A phenylalanine set on a helix between arginines and acidic residues marked the binding site on the target, a DUF4279 domain-containing protein. The binder was a nanobody, numbered here sequentially rather than by an antibody scheme. All structures and binding changes were computed, not measured in the laboratory.

Target sequence: MGSDIVPRLAALVAWSEVQSVEEMSKIAGIAPDISLGKGQIRSGSIVSIPAKESSWKIREFGDREVPLEEVIDRLFVRVFRMRESFIALREAGCEITLELVQWMSESDPHGPGFHLDAGMLHFLAEIDAEVDVDLYLD

Starting nanobody: QVQLQESGGGLVQAGGSLRLSCVASGRTESSDLDVWFRQAPGKERKFVAAIFKNSTADAESVKGRFTISRDNAKNTVHLQMNSLKPEDTAVYYCHSESFLESGDYWGKGTQVTVSS

Here is the predicted structure of the unmutated complex.
């Protein structure tokens, strides 16, 4: 269980209570890195709670040695080219979030910060995205 | 006024290598995103590789063979193309974006021809 922690994660996620993940892929014109349909149960979960919304994600991740800022940069080199896809998803009524996750440890509780530059912020504003940051200590 | 100029194209045998360069002039600040595209005759322009800061992405068809890089001091973007195949034959275009200034610039293209 603890060995499955993804210490650094950055994802651009589209959410829908009405669209299936197949419909979202058709709207976007591209395939996601990972998706979970509304009503499905996340693989590997020990609690069988069906998803309340479909999720459609482009994501990057890294080990503890990788700064979250580098993971964010790796995501953005990809998603900048997907602007029209995310605009189409947003226009179809999907909610868009930038999800950021960083796990820290007691030996390094202050982990490096991260930076979103003006170009990234402009892109996020164009697609009406919100930012969700989860910070954990293990 | 920003102008992009590609160079380094030409004729090469399959298995060979080429290094393309794209020099930007008239720019007072760094680009946000630089991209190489290619277009075979009668086909759509297709993504090859992109660079943003120190992060890169490339098309599956070129993964492991092509490497994009940037020299900000010289306002130059490079595409190192190794293990070339005849299907890599195309006109290669560089594309540069500055999101804050809403700038979107294209080069005129450089021909790459890979003979079998």
């Amino acid at each position: 269980m603890g060995s499955d922690i993804v210490p650094r994660l950055a994802a651009l996620v589209a959410w829908s209570e009405v669209q299936s993940v197949e419909e979202m892929s058709k709207i976007a014109g591209i395939a996601p890195d990972i998706s979970l349909g509304k009503g499905q149960i996340r693989s590997g979960s020990i609690v069988s709670i069906p998803a309340k919304e479909s999720s459609w994600k482009i994501r990057e991740f890294g080990d503890r040695e990788v700064p979250l800022e580098e993971v964010i940069d790796r995501l953005f080199v990809r998603v900048f080219r997907m602007r029209e896809s995310f605009i189409a998803l947003r226009e179809a009524g999907c909610e868009i979030t930038l999800e950021l996750v960083q796990w820290m440890s007691e030996s390094d509780p202050h982990g490096p910060g991260f930076h979103l530059d003006a170009g990234m912020l402009h892109f996020l504003a164009e697609i009406d995205a919100e930012v969700d940051v989860d910070l954990y200590l293990d | 006024q920003v102008q992009l100029q590609e160079s380094g194209g030409g004729l090469v045998q399959a298995g060979g290598s080429l290094r393309l360069s794209c020099v930007a002039s008239g720019r007072t600040e760094s680009s946000d995103l630089d991209v190489w595209f290619r277009q075979a005759p009668g086909k759509e322009r297709k993504f090859v590789a992109a660079i943003f800061k120190n992060s890169t992405a490339d098309a599956e068809s070129v993964k492991g063979r092509f490497t994009i890089s940037r020299d900000n001091a010289k306002n130059t973007v490079h595409l190192q193309m190794n293990s070339l195949k005849p299907e890599d034959t195309a006109v290669y275009y560089c594309h540069s974006e500055s999101f804050l200034e809403s700038g979107d610039y294209w080069g005129k293209g450089t021909q790459v021809t890979v003979s079998s």

In the starting model, that phenylalanine, target Phe80, lay against binder Leu33 (CDR1), Phe52 (CDR2) and Phe99 (CDR3). Binder Lys53 formed salt bridges with target Asp73 and Asp117, and binder Glu97 with target Arg83. Each trial was compared with the template, the best design up to that point.

In trial 1, F52L + F99Y was predicted to be strongly deleterious. Binder Phe52 had rested on target Phe76, Val77, Phe80 and Met120, and binder Phe99 on target Phe80 and Gly119. The variant could not be placed reliably, and the two effects could not be separated.

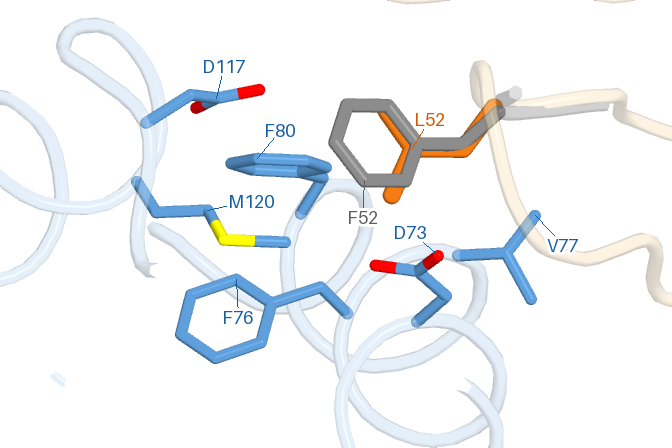
F52L, overlaid on the template pose near target Phe76, Val77, Phe80 and Met120, with the old side chain gray, the new one orange and target residues blue. Dashes in these pictures mark polar contacts in a single prediction; the description keeps to bonds found in a majority of the models.

Trial 2, F52Y + K53F, was also expected to hurt greatly. No dependable binding mode emerged. Phenylalanine could not replace the salt bridges of binder Lys53, and tyrosine brought a hydroxyl to a largely nonpolar patch, so either mutation may have contributed.

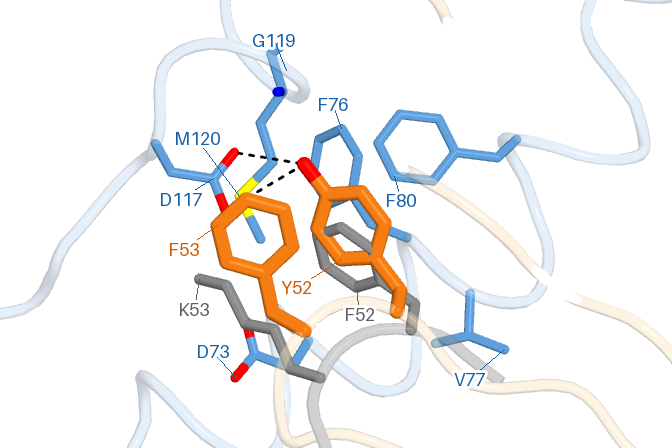
F52Y + K53F beside target Asp73, Phe76, Phe80 and Asp117.

In trial 3, K53R + F99L was predicted to be neutral and was not retained. The arginine kept both salt bridges, lay against target Asp73 and hydrogen-bonded to target His115. The leucine still met target Phe80 but no longer Gly119. Both were perhaps tolerated, or their effects cancelled.

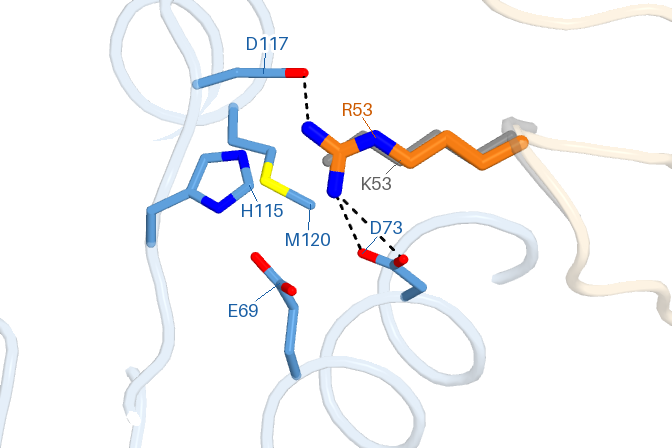
K53R with target Glu69, Asp73, His115 and Asp117.

Trial 4, K53R + A57D, was predicted to be strongly beneficial and became the template. Binder Arg53 again paired with target Asp73 and Asp117. Also in CDR2, Ala57 had only grazed target Val77 and Arg78, whereas aspartate rested on both and formed a salt bridge with Arg81. Elsewhere, binder Phe99 gained a backbone hydrogen bond to target His122, and binder Asp32 approached the like-charged target Asp117. Better polar pairing on both sides of the hydrophobic patch may explain the gain, although neither mutation was tested alone.

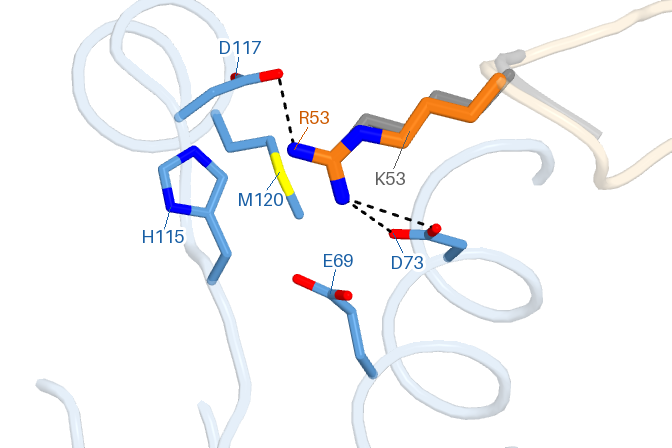
K53R among target Glu69, Asp73, Asp117 and Met120.

In trial 5, L33F was expected to make little difference, and leucine stayed. The ring extended this CDR1 contact from target Phe80 to Val77 and Arg81, and binder Asp32 drew away from target Asp117. However, binder Phe99 lost its contact with target Arg83 and its bond to His122, possibly offsetting those gains.

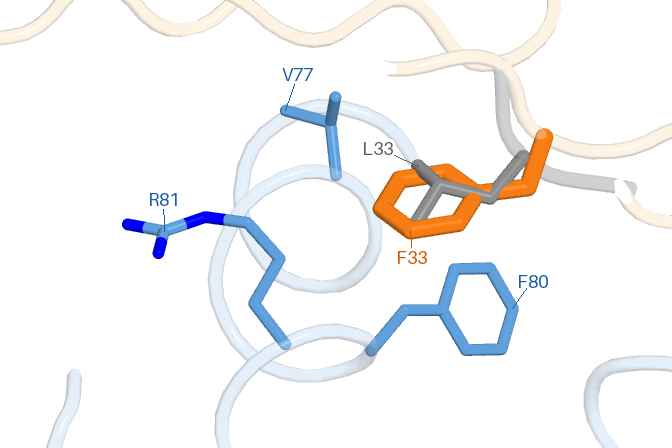
L33F next to target Val77, Phe80 and Arg81.

A50P, in trial 6, was predicted to be deleterious. Proline pressed against target Val77 and Arg81, which alanine had scarcely reached. Binder Phe99 gained target Phe123, while binder Asp57 lost target Val77. These contacts did not clearly explain the result; proline may have strained the CDR2 backbone.

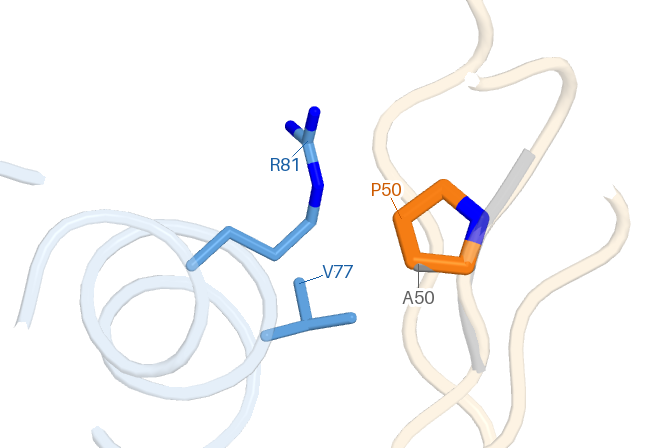
A50P beside target Val77 and Arg81.

Trial 7 tested F52L alone, which was predicted to be strongly deleterious. Leucine kept contact with target Asp73, Phe76, Val77 and Phe80 but fell short of Met120, and binder Arg53 no longer lay against target Asp73. Hydrophobicity alone thus seemed insufficient: the larger, flat ring probably filled this patch better and supported its neighbour.

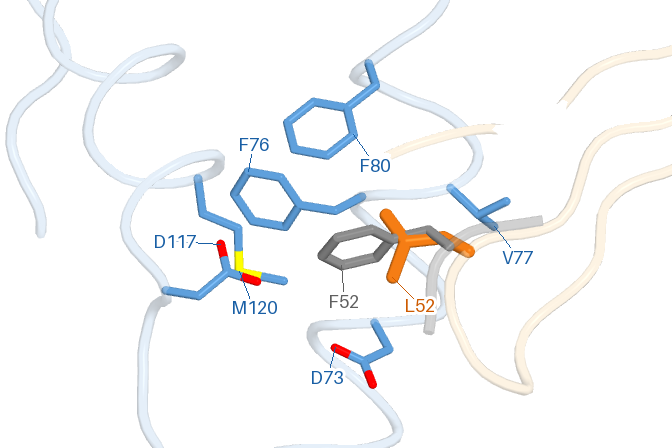
F52L with target Phe76, Val77, Phe80 and Met120.

In trial 8, T56I + L100P was expected to hurt. Binder position 56 only brushed target Val77 before and after. Proline gave up the faint contacts of binder Leu100 with target Ala118, Gly119 and His122, and the adjacent Phe99 lost target Arg83 and its backbone bond to His122. Proline may have distorted CDR3, but its effect was not isolated.

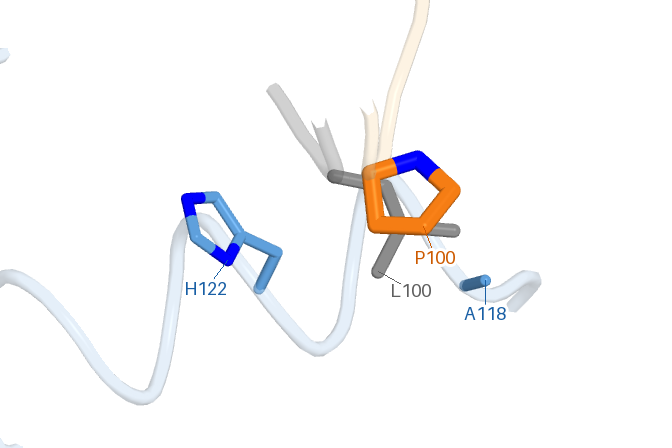
L100P near target Ala118 and His122.

Trial 9, D57Q, was predicted to be neutral, leaving aspartate in the template. Glutamine still rested on target Val77 and Arg78 and replaced the Arg81 salt bridge with a hydrogen bond, suggesting that a negative charge was not essential here. Binder CDR3 lost its salt bridge to target Arg83 and its hydrogen bond to His122, but gained packing against His122 and Phe123.

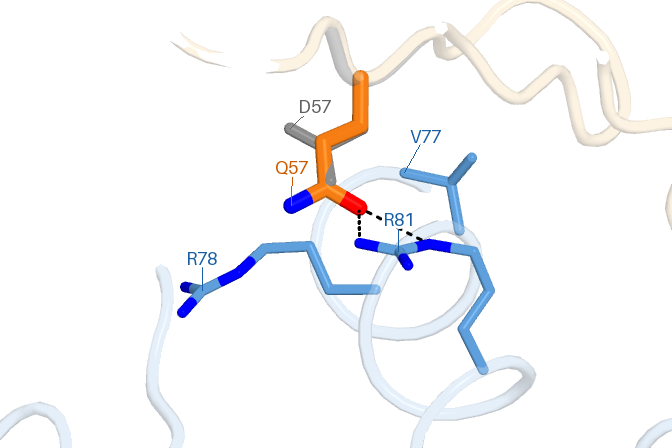
D57Q with target Val77, Arg78 and Arg81.

In trial 10, S55L + L100M was expected to hurt severely. The small binder Ser55 had sat against target Asp73, Arg74 and Val77, whereas binder Leu100 was peripheral. Leucine at position 55 may have crowded the helix, but the variant yielded no reliable complex in which to check this.

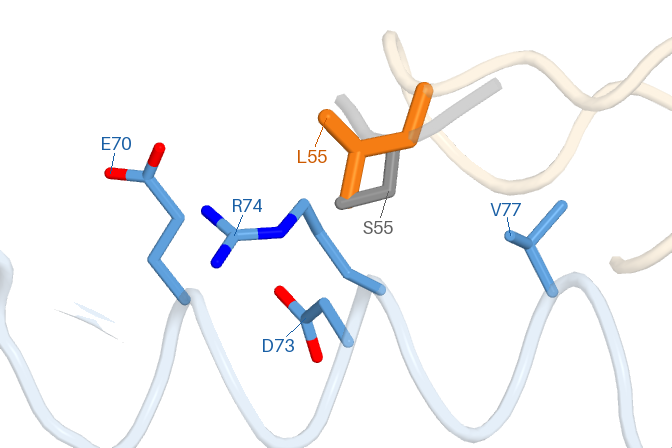
S55L beside target Glu70, Asp73, Arg74 and Val77.

E97I, in trial 11, was predicted to be beneficial and was carried forward. It removed the CDR3 salt bridge to target Arg83, and isoleucine made no consistent target contact. Binder Arg53 gained a hydrogen bond to the backbone of target His115, and binder Phe99 reached target Phe123. The local contacts did not explain the benefit, which may have arisen indirectly from the shape of the loop.

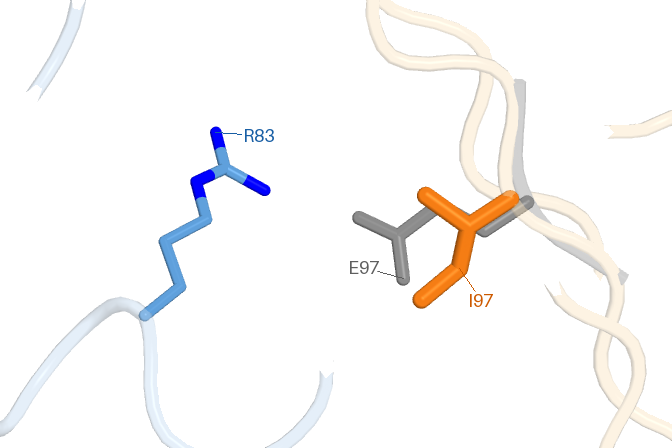
E97I near target Arg83.

In trial 12, A50F + F99Y was predicted to be strongly deleterious. Binder Phe50 settled on target Val77, while Tyr99 lost the packing and backbone bond that phenylalanine had made with target His122. Target Arg81 exchanged binder Phe47 for Phe37 and His95, and binder Ser55 left target Asp73 and Arg74. Added bulk at either position may have shifted the interface.

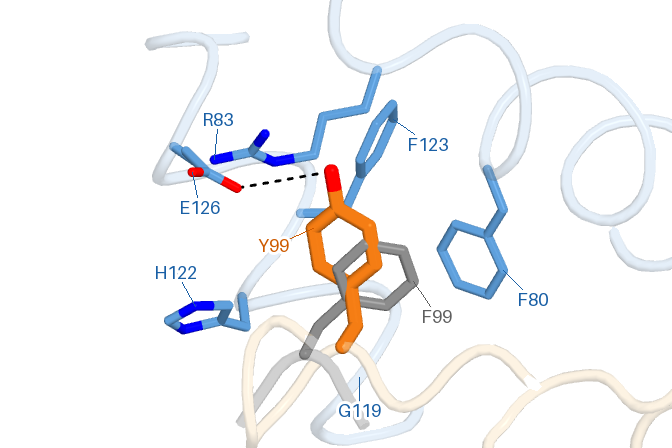
F99Y among target Phe80, Arg83, His122 and Phe123.

Trial 13, F52Y + R53F, was expected to hurt greatly. Tyrosine hydrogen-bonded to target Asp117 but lost Phe76. Binder Arg53 had formed salt bridges with target Glu69, Asp73 and Asp117, whereas phenylalanine merely skimmed Asp73. Leaving this acidic cluster without a cation was a plausible cause, although the tyrosine may also have contributed.

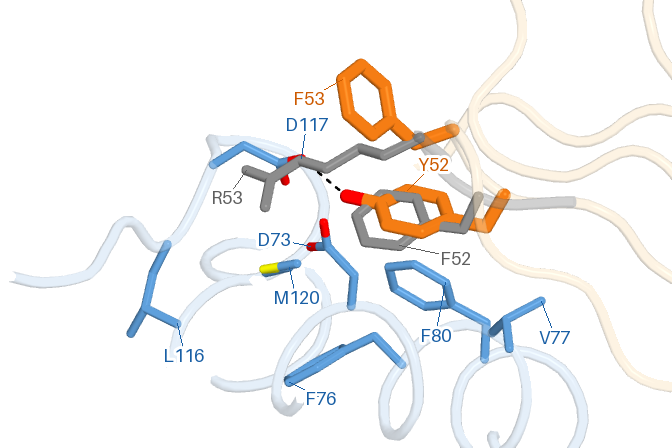
F52Y + R53F with target Asp73, Phe76, Asp117 and Met120.

In trial 14, L100A was predicted to be neutral and was not adopted. Leucine had made only glancing contact with target Ala118 and His122. Alanine sat against His122, and binder Ser55 gained a hydrogen bond to the backbone of target Arg74. A large side chain at binder position 100 appeared dispensable.

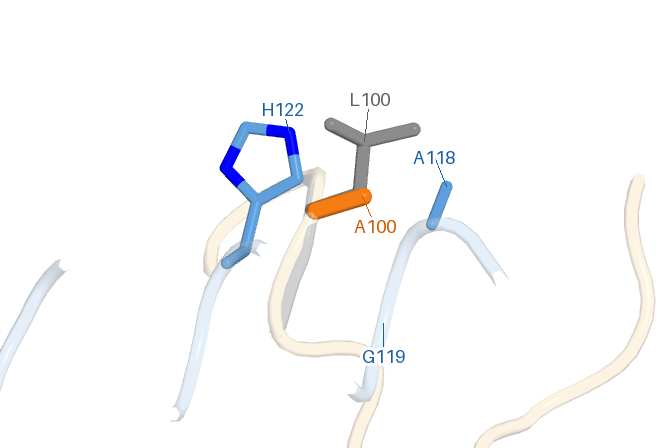
L100A next to target Ala118, Gly119 and His122.

F99N + L100H, in trial 15, was predicted to be deleterious. Asparagine kept target Phe80 and Gly119 but lost Arg83, His122 and Phe123, and binder Arg53 lost its bond to target His115. Histidine rested on target Ala118 and His122, which perhaps could not compensate for the smaller nonpolar surface at binder position 99.

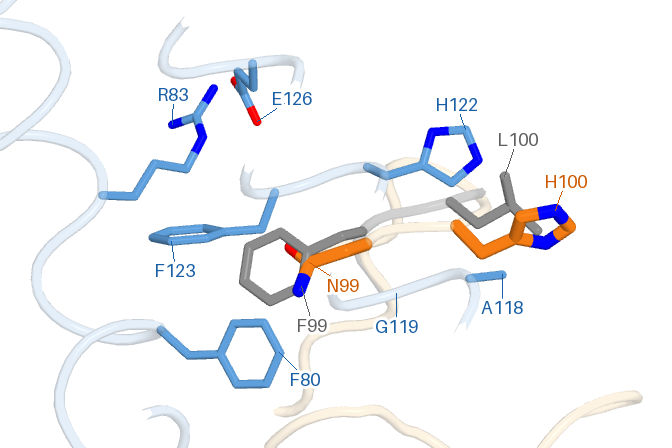
F99N + L100H beside target Phe80, Ala118, His122 and Phe123.

In trial 16, F52R + R53I was expected to hurt severely. The variant had no credible placement on the target. It put a charge where binder Phe52 had met the hydrophobic patch, and a nonpolar group where binder Arg53 had met the acidic cluster, so both were probably mismatched.

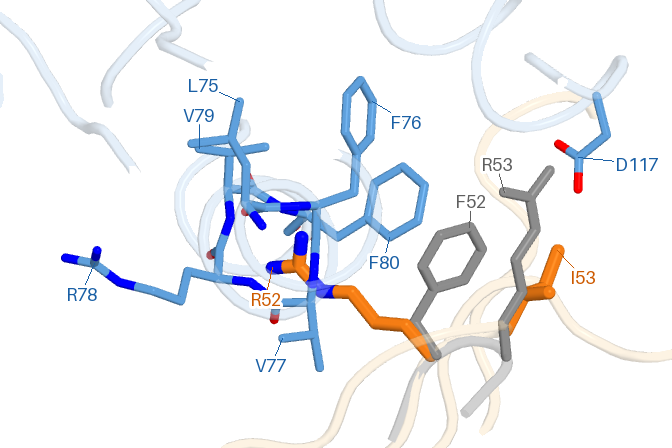
F52R + R53I, overlaid on the template pose near target Phe76, Val77, Phe80 and Asp117.

The best design overall carried K53R + A57D + E97I. Its interface was modelled with confidence, and it was predicted to bind far better than the starting nanobody.

Final sequence: QVQLQESGGGLVQAGGSLRLSCVASGRTESSDLDVWFRQAPGKERKFVAAIFRNSTDDAESVKGRFTISRDNAKNTVHLQMNSLKPEDTAVYYCHSISFLESGDYWGKGTQVTVSS

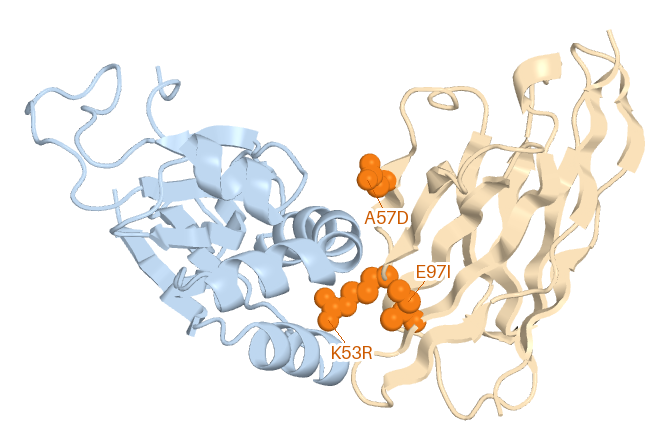
The final complex, with the target pale blue, the binder pale orange and the side chains of K53R + A57D + E97I as orange spheres.

The predictions favored a hydrophobic centre flanked by polar partners. At binder position 52 they favored phenylalanine, spanning target Phe76, Val77, Phe80 and Met120. Position 53 suited a cation, arginine in the best design, facing target Glu69, Asp73 and Asp117. Position 57 suited aspartate or glutamine, polar groups able to reach target Arg81. Binder Phe99 covered the surface from target Phe80 to His122 and Phe123, although leucine was tolerated in one paired trial. Isoleucine was preferred to glutamate at binder position 97 despite the lost salt bridge, while positions 33 and 100 accepted some change in size.

The predictions disfavored leucine at binder position 52 and proline at 50. With less certainty, because these mutations came in pairs, they also argued against tyrosine or arginine at 52, loss of the positive charge at 53, added bulk at 50 or 55, polar groups at 99 and proline at 100.